The target was the heavy-metal-associated domain-containing protein of a Candidatus Woesearchaeota archaeon.

Target sequence, possibly a single domain of the protein: MTTTTTINVQGMHCQSCEALLTDVLCELPGVKAAKVSLKAKAAQVEFDASEVSEKTLRAAIEAEGYTTN

Starting nanobody, numbered sequentially along the chain: DVQLQESGGGLVQAGGSLRLSCAASGSIDDLHIVGWWRQAPGKEREFVARIRNRTNILLADSVKGRFTISIDSAENTLALQMNRLKPEDTAVYYCFAIDRNVYWGQGTQVTVSS

Co-folded model of the target and the binder:
């Protein structure tokens, strides 16, 4: 079953940050798609909750030096 | 499940150096992201450094030029070399890893005296 969540992300400063964070999230097992928006200060992630949790998604974002809500 | 254990913490004078190590129960080369966070008394946890895909290094601005992060595949450990330490670096340092799950160590205390 695919789940979608929106995670608030603070600390992104440039448009290349969107592409890099999208790649990081999509590399995680169980992530189907990610849409990262600098303007919205958020990452919208579609994932299989049986393979990856929102906790892991937030940890990956924070490991890029950003803060999540 | 991966278990992480930090070592190398201690008391050091400002300007000194300290090397932290993190031992992993599984192969550290199989972990997607490995790194270090720290938490000073009364503050939120602060990102320090991480390695992604074994080679892609990111350091927090506050430690660039002073800290180096590396993987020792032979010892199966993650290392944080901390040079030119400041009192502001005083914190509990935590090793972390991310793959399907997020894993944390128990932390090691680093104290920098003036």
């Amino acid at each position: 079953m695919t789940t979608t969540t929106t995670i608030n992300v603070q600390g992104m400063h440039c448009q290349s940050c969107e592409a890099l964070l999208t790649d990081v999230l999509c590399e995680l097992p169980g992530v189907k798609a990610a849409k990262v928006s600098l303007k919205a200060k958020a990452a919208q992630v579609e994932f299989d909750a049986s393979e990856v949790s929102e906790k892991t998604l937030r940890a990956a974002i924070e490991a890029e030096g950003y803060t999540t809500n | 499940d991966v278990q992480l254990q930090e070592s190398g913490g201690g008391l050091v004078q400002a300007g000194g150096s300290l090397r932290l190590s993190c031992a992993a129960s599984g192969s550290i080369d199989d972990l997607h992201i490995v790194g270090w966070w720290r938490q000073a008394p009364g503050k939120e946890r602060e990102f320090v450094a991480r390695i992604r895909n074994r080679t892609n290094i990111l350091l927090a601005d506050s430690v660039k030029g002073r800290f180096t992060i590396s993987i020792d595949s032979a010892e199966n450990t993650l290392a944080l070399q901390m040079n030119r330490l400041k009192p502001e670096d005083t914190a509990v340092y935590y090793c972390f890893a991310i793959d399907r799950n997020v894993y944390w160590g128990q932390g090691t205390q680093v104290t920098v005296s003036s």

All structures and changes in binding described here were predicted by computer, and none was measured in an experiment.

The first design carried two mutations, H to N at position 32 in CDR1 and R to W at position 52 in CDR2, which together were predicted to be advantageous. H32 had rested against the target's E27 and L28, whereas N32 formed a hydrogen bond with the backbone of E27. R52 had touched the target's V24 and made a salt bridge with E27. W52 gave up that charge pairing but spread its ring over the helical residues L20, D23, V24 and E27. Elsewhere, the binder's I98 gained contact with the target's A60, and its R50 let go of A63. Either the new hydrogen bond or the broader packing could have supplied the gain. This design became the reference, the best so far and the basis for further mutations.

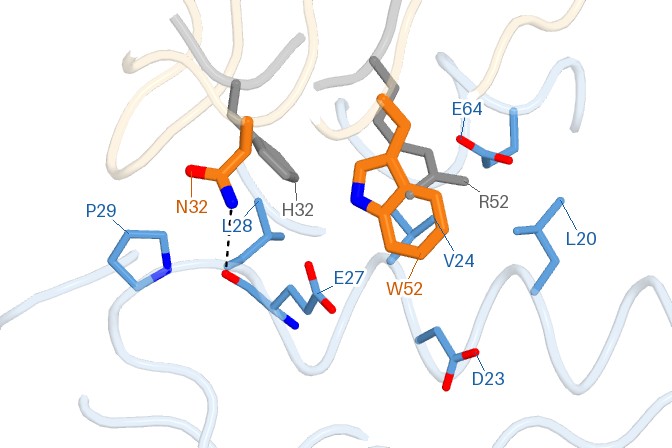
R to W at 52 and H to N at 32 near the target's L20, V24, E27 and L28, with old side chains in gray, new ones in orange and target residues in blue. Only one of the repeated predictions is pictured each time, with dashes for its possible hydrogen bonds; only those that persist from model to model count as bonds in the text.

The second design changed N to D at position 53 in CDR2, and F to E at 96 and I to L at 98 in CDR3. Computed binding went down sharply, and the complex could no longer be modelled with confidence. In the reference, N53 had hydrogen-bonded to the target's E27, while F96 and I98 had covered its A59, A60 and A63. An aspartate would probably repel E27, and a glutamate would put charge against nonpolar alanine, although the individual effects could not be separated.

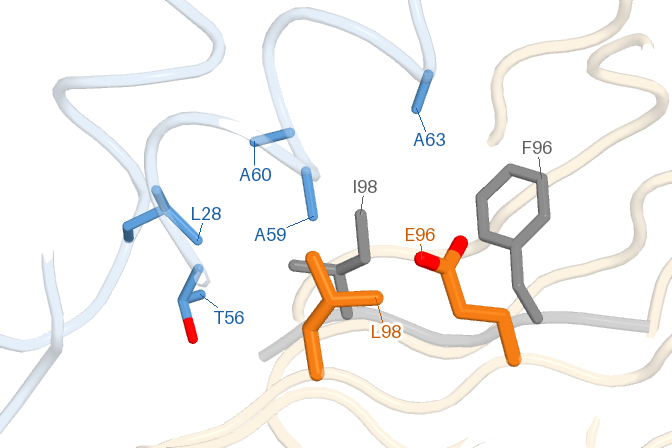
I to L at 98 and F to E at 96, with the target's T56, A59, A60 and A63.

Changing N to P at position 32, I to G at 33 and I to H at 98 was expected to give a much weaker binder. No reliable binding arrangement emerged. Proline lacks the amide side chain of N32, which had bonded to the target's E27 backbone. Glycine removed the side chain that had met the target's A60, and histidine brought a polar ring to A59 and A60. Any of these might have undermined the fit.

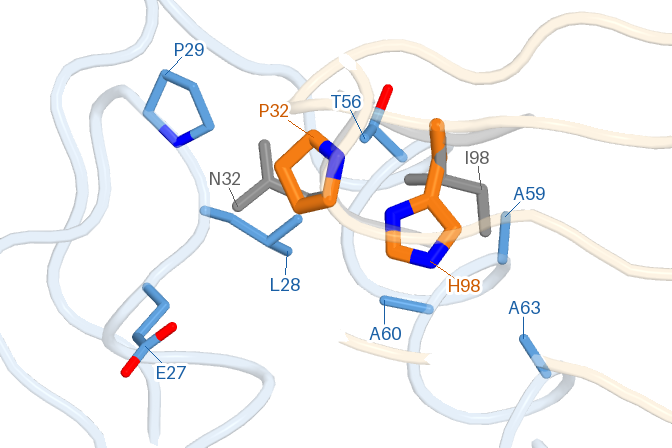
I to H at 98 and N to P at 32, overlaid on the reference pose near the target's E27, L28, A59 and A60.

The fourth design combined W to R at position 52 with D to S at 99 and R to S at 100, both in CDR3. These mutations were predicted to be tolerated, with about the same binding, and the reference was unchanged. R52 traded the broad tryptophan contact for its earlier salt bridge with the target's E27, and the binder's R50 met A63 again. Position 99 only grazed the target with either residue. S100 lost the contact with P29 and the salt bridge to E51 that arginine had made, but kept the main-chain hydrogen bond to the target's T56. The long arginine at 100 thus seemed dispensable in this combination.

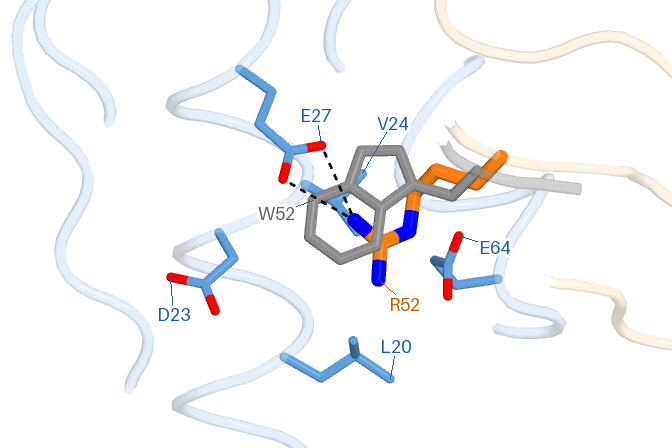
W to R at 52, with the target's L20, D23, V24 and E27.

With L to M at position 31, W to R at 52 and T to V at 55, computed binding held roughly level. Neither position 31 in CDR1 nor 55 in CDR2 touched the target consistently, before or after. R52 again paired with the target's E27 and lay against V24. The binder's I33 and W104 picked up contacts with A63 and K55, respectively, while I98 lost A60. Arginine and tryptophan appeared to be comparable ways of occupying position 52, and the reference stayed as it was.

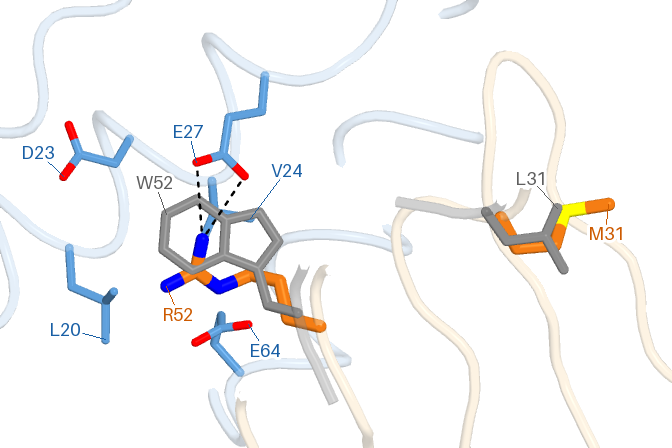
W to R at 52 and L to M at 31, with the target's L20, D23, V24 and E27.

In the sixth design, N became D at position 32, R became Y at 50 and N became S at 56. The set was predicted to be severely damaging, leaving the nanobody's placement uncertain. R50, in CDR2, had formed a salt bridge with the target's E64 that neutral tyrosine could not reproduce. Aspartate at 32 lacked asparagine's hydrogen-bond donor and added negative charge near the target's E27. Both were likelier causes than the loss of N56, which had only brushed the target's L20.

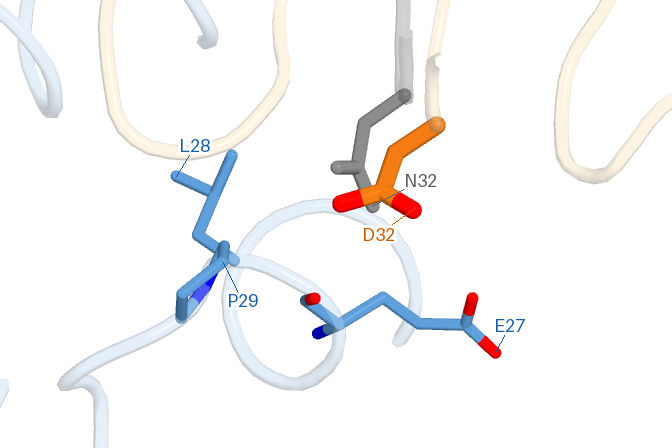
N to D at 32, beside the target's E27, L28 and P29.

The mutations I to L at position 33, R to Q at 50 and R to K at 100 made the modelled interaction far weaker. Again there was no trustworthy complex to inspect. Lysine kept the positive charge that had paired with the target's E51, and leucine offered A60 a differently branched but still nonpolar group. Glutamine, however, could not form a salt bridge with the target's E64. This was a second steep decline involving R50, suggestive of its importance but not proof.

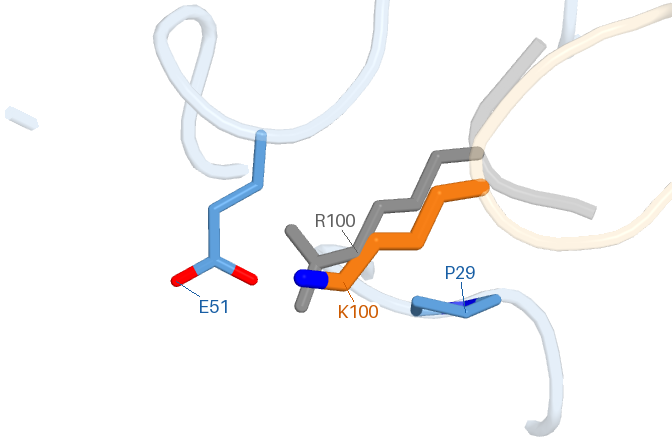
R to K at 100, overlaid on the reference pose beside the target's P29 and E51.

The eighth design, with N to T at position 32 and W to L at 52, was expected to be a weaker binder. T32 lay against the target's E27 and L28 without the backbone hydrogen bond. L52 reached only V24, providing neither the coverage of tryptophan nor the charge of arginine. The binder's I33 also lost the target's A60, though framework W37 gained A63. The shorter side chains probably held the region around E27 less well.

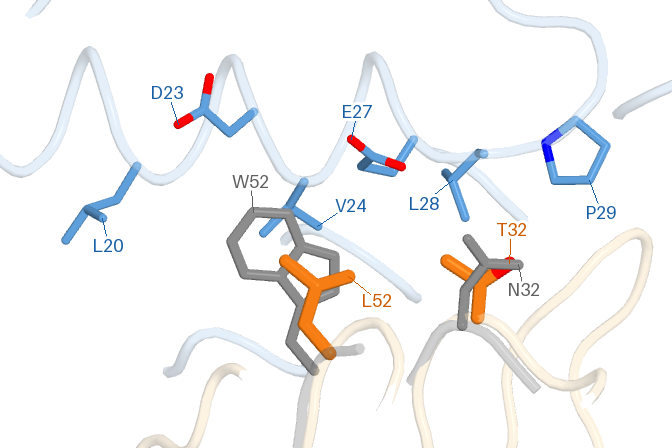
W to L at 52 and N to T at 32, with the target's L20, V24, E27 and L28.

Replacing L with W at position 58 in CDR2 and I with F at 98 was expected to hurt greatly. The prediction did not settle on a credible complex. L58 had lain against the target's E64, and I98 against A59 and A60. Alanines allow a partner to approach a helix closely, so a larger, rigid ring at 98 may have held the surfaces apart. Crowding by tryptophan at 58 was also possible.

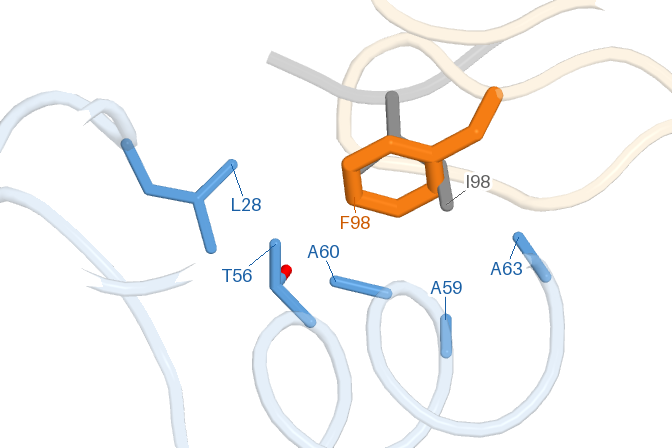
I to F at 98, facing the target's T56, A59, A60 and A63.

The tenth design introduced L to K at position 58, D to S at 99 and R to S at 100, and computed binding went up. K58 retained leucine's packing against the target's E64 and added hydrogen bonds to the E64 backbone and to Y66. Lysine suited this site plausibly because its hydrocarbon stem could pack while its amino group donated hydrogen bonds. S99 remained peripheral, and S100 kept the main-chain bond to T56 while giving up P29 and E51. Since the same serines had appeared in the neutral fourth design, K58 was the likeliest contributor, though it was not tested alone. All three mutations were carried into the new reference.

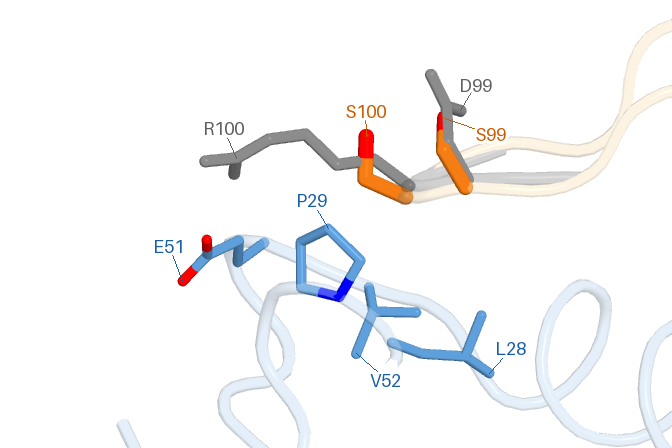
R to S at 100 and D to S at 99, near the target's L28, P29, E51 and V52.

D to N at position 30 and T to D at 55 were predicted to be tolerated, with little net effect. Neither binder position made a lasting contact in either form, consistent with charge mattering less away from the interface. The reference was retained.

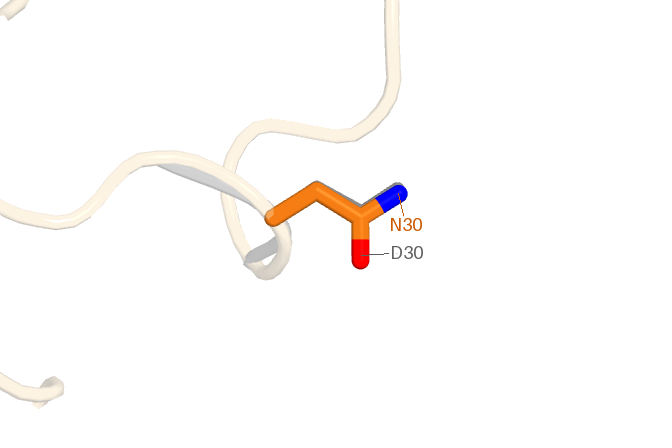
D to N at 30, with no target residue close enough to be drawn.

When W to R at position 52 was paired with T to D at 55, the modelled interaction got weaker. R52 exchanged the wider packing for a salt bridge with the target's E27, D55 stayed clear of the target, and the binder's K58 lost its hydrogen bond to Y66. Both mutations had previously appeared in neutral designs, so the contacts gave no firm explanation.

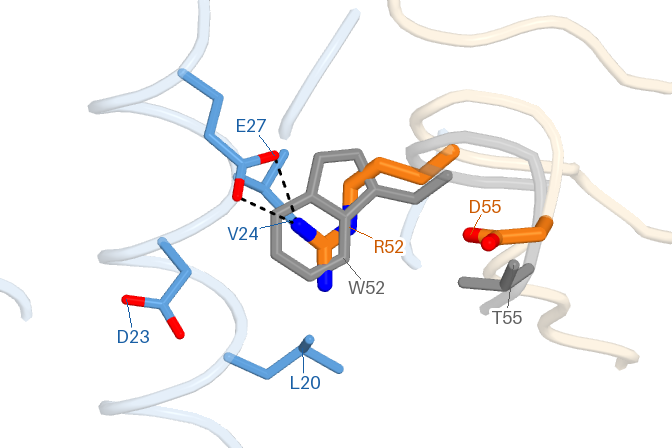
W to R at 52 and T to D at 55, with the target's L20, D23, V24 and E27.

The thirteenth design changed R to G at position 54 and N to D at 56, leaving computed binding essentially unchanged. Position 54 made no stable contact with either residue. D56 lost the faint touch on the target's L20, and the binder's W37 slipped away from E62. This stretch of CDR2 seemed to contribute little directly, and neither mutation was kept.

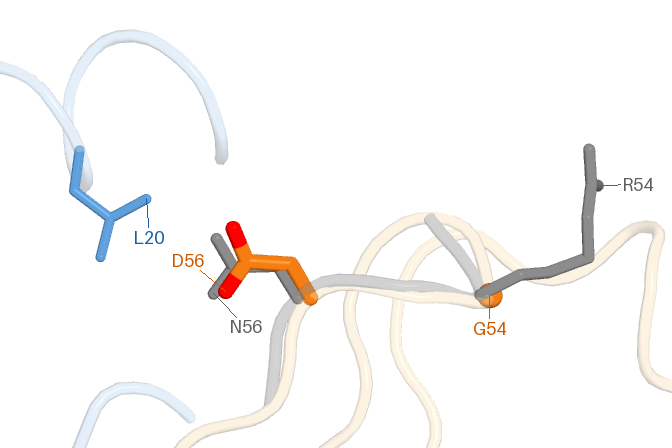
N to D at 56 and R to G at 54, near the target's L20.

A design with L to F at position 31, W to R at 52 and N to D at 56 was expected to be a stronger binder. R52 made its usual contacts with the target's V24 and E27, F31 had no regular partner, and D56 only skimmed L20. The binder's W104 gained contact with the target's K55. K58 lost its bond to Y66, as in the twelfth design, so that loss alone could hardly explain the earlier decline. The contacts did not account for this gain either, although an indirect effect on loop shape was conceivable. This design became the reference.

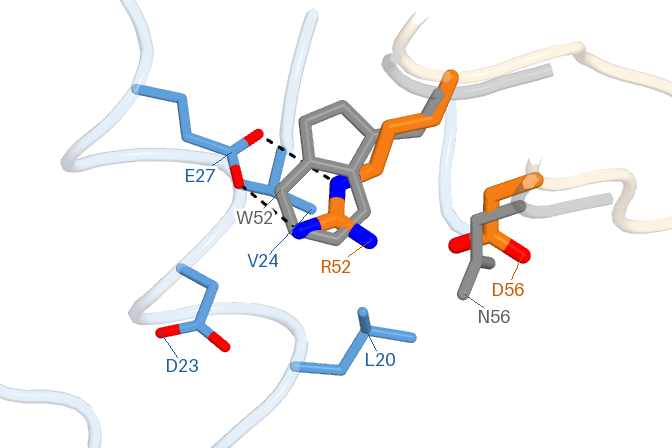
W to R at 52 and N to D at 56, with the target's L20, D23, V24 and E27.

Changing F to M at position 31, K to L at 58 and S to R at 100 was predicted to be damaging. M31, like F31, made no steady contact. L58 still packed against the target's E64 but could not hydrogen-bond to its backbone, and the binder's I98 lost A60. R100 restored the salt bridge to the target's E51 alongside the existing P29 and T56 contacts, yet the design still fell behind. The result fitted a useful role for K58 without isolating it.

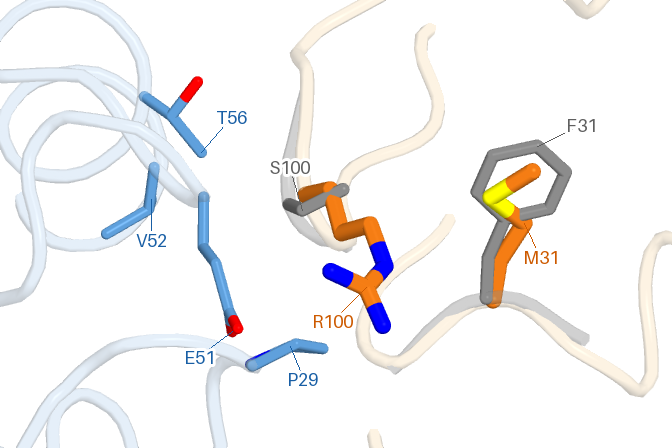
S to R at 100 and F to M at 31, with the target's P29, E51, V52 and T56.

The sixteenth design changed I to S at position 33, S to P at 99 and N to D at 101, and computed binding went down steeply. Its position on the target could not be predicted reliably. Serine replaced the nonpolar side chain that had met the target's A60. S99 and N101 had made only glancing contacts, but they flanked the main-chain bond from position 100 to the target's T56, which a rigid proline or a new charge might have disturbed.

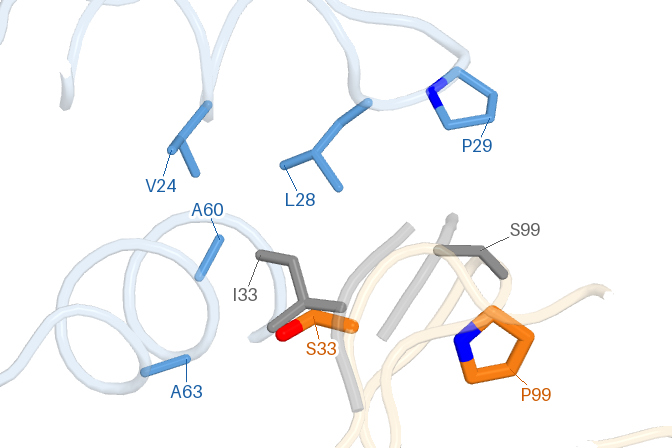
I to S at 33 and S to P at 99, near the target's L28, P29, A60 and A63.

The best design overall was the fourteenth, with F31, N32, D56, K58, S99 and S100 as its differences from the start. It was expected to be a much stronger binder than the starting nanobody, although its interface was modelled with only moderate confidence.

Its sequence was: DVQLQESGGGLVQAGGSLRLSCAASGSIDDFNIVGWWRQAPGKEREFVARIRNRTDIKLADSVKGRFTISIDSAENTLALQMNRLKPEDTAVYYCFAISSNVYWGQGTQVTVSS

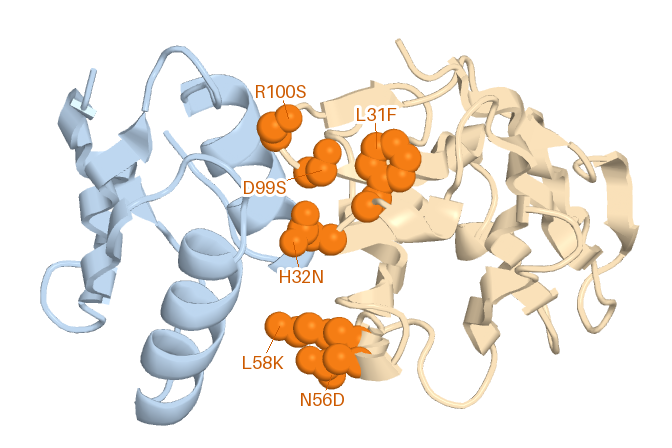
The whole final complex, with the target in pale blue, the binder in pale orange and side chains that differ from the start as orange spheres.

Taken together, the predictions favored a nonpolar core bordered by partners for the target's glutamates. In the core, the binder's I33, F47, F96, I98 and V102 covered the helix bearing A59, A60 and A63, with V102 and W104 reaching the target's K55. Around the target's E27, the favored residues were hydrogen-bonding asparagines at 32 and 53, and either arginine or tryptophan at 52. At the target's E64, they were arginine at 50 for a salt bridge and lysine at 58 for a backbone hydrogen bond. Position 100 bound the target's T56 through its main chain, so serine sufficed, while positions 30, 31 and 54 to 56 had little direct role.

The predictions argued against acidic residues at 32, 53 or 96, removal of the charge at 50, leucine at 52, bulky rings at 58 or 98, proline at 32 or 99, and replacement of the isoleucines at 33 and 98. Because every design carried several mutations, these cautions applied most firmly to the combinations tested.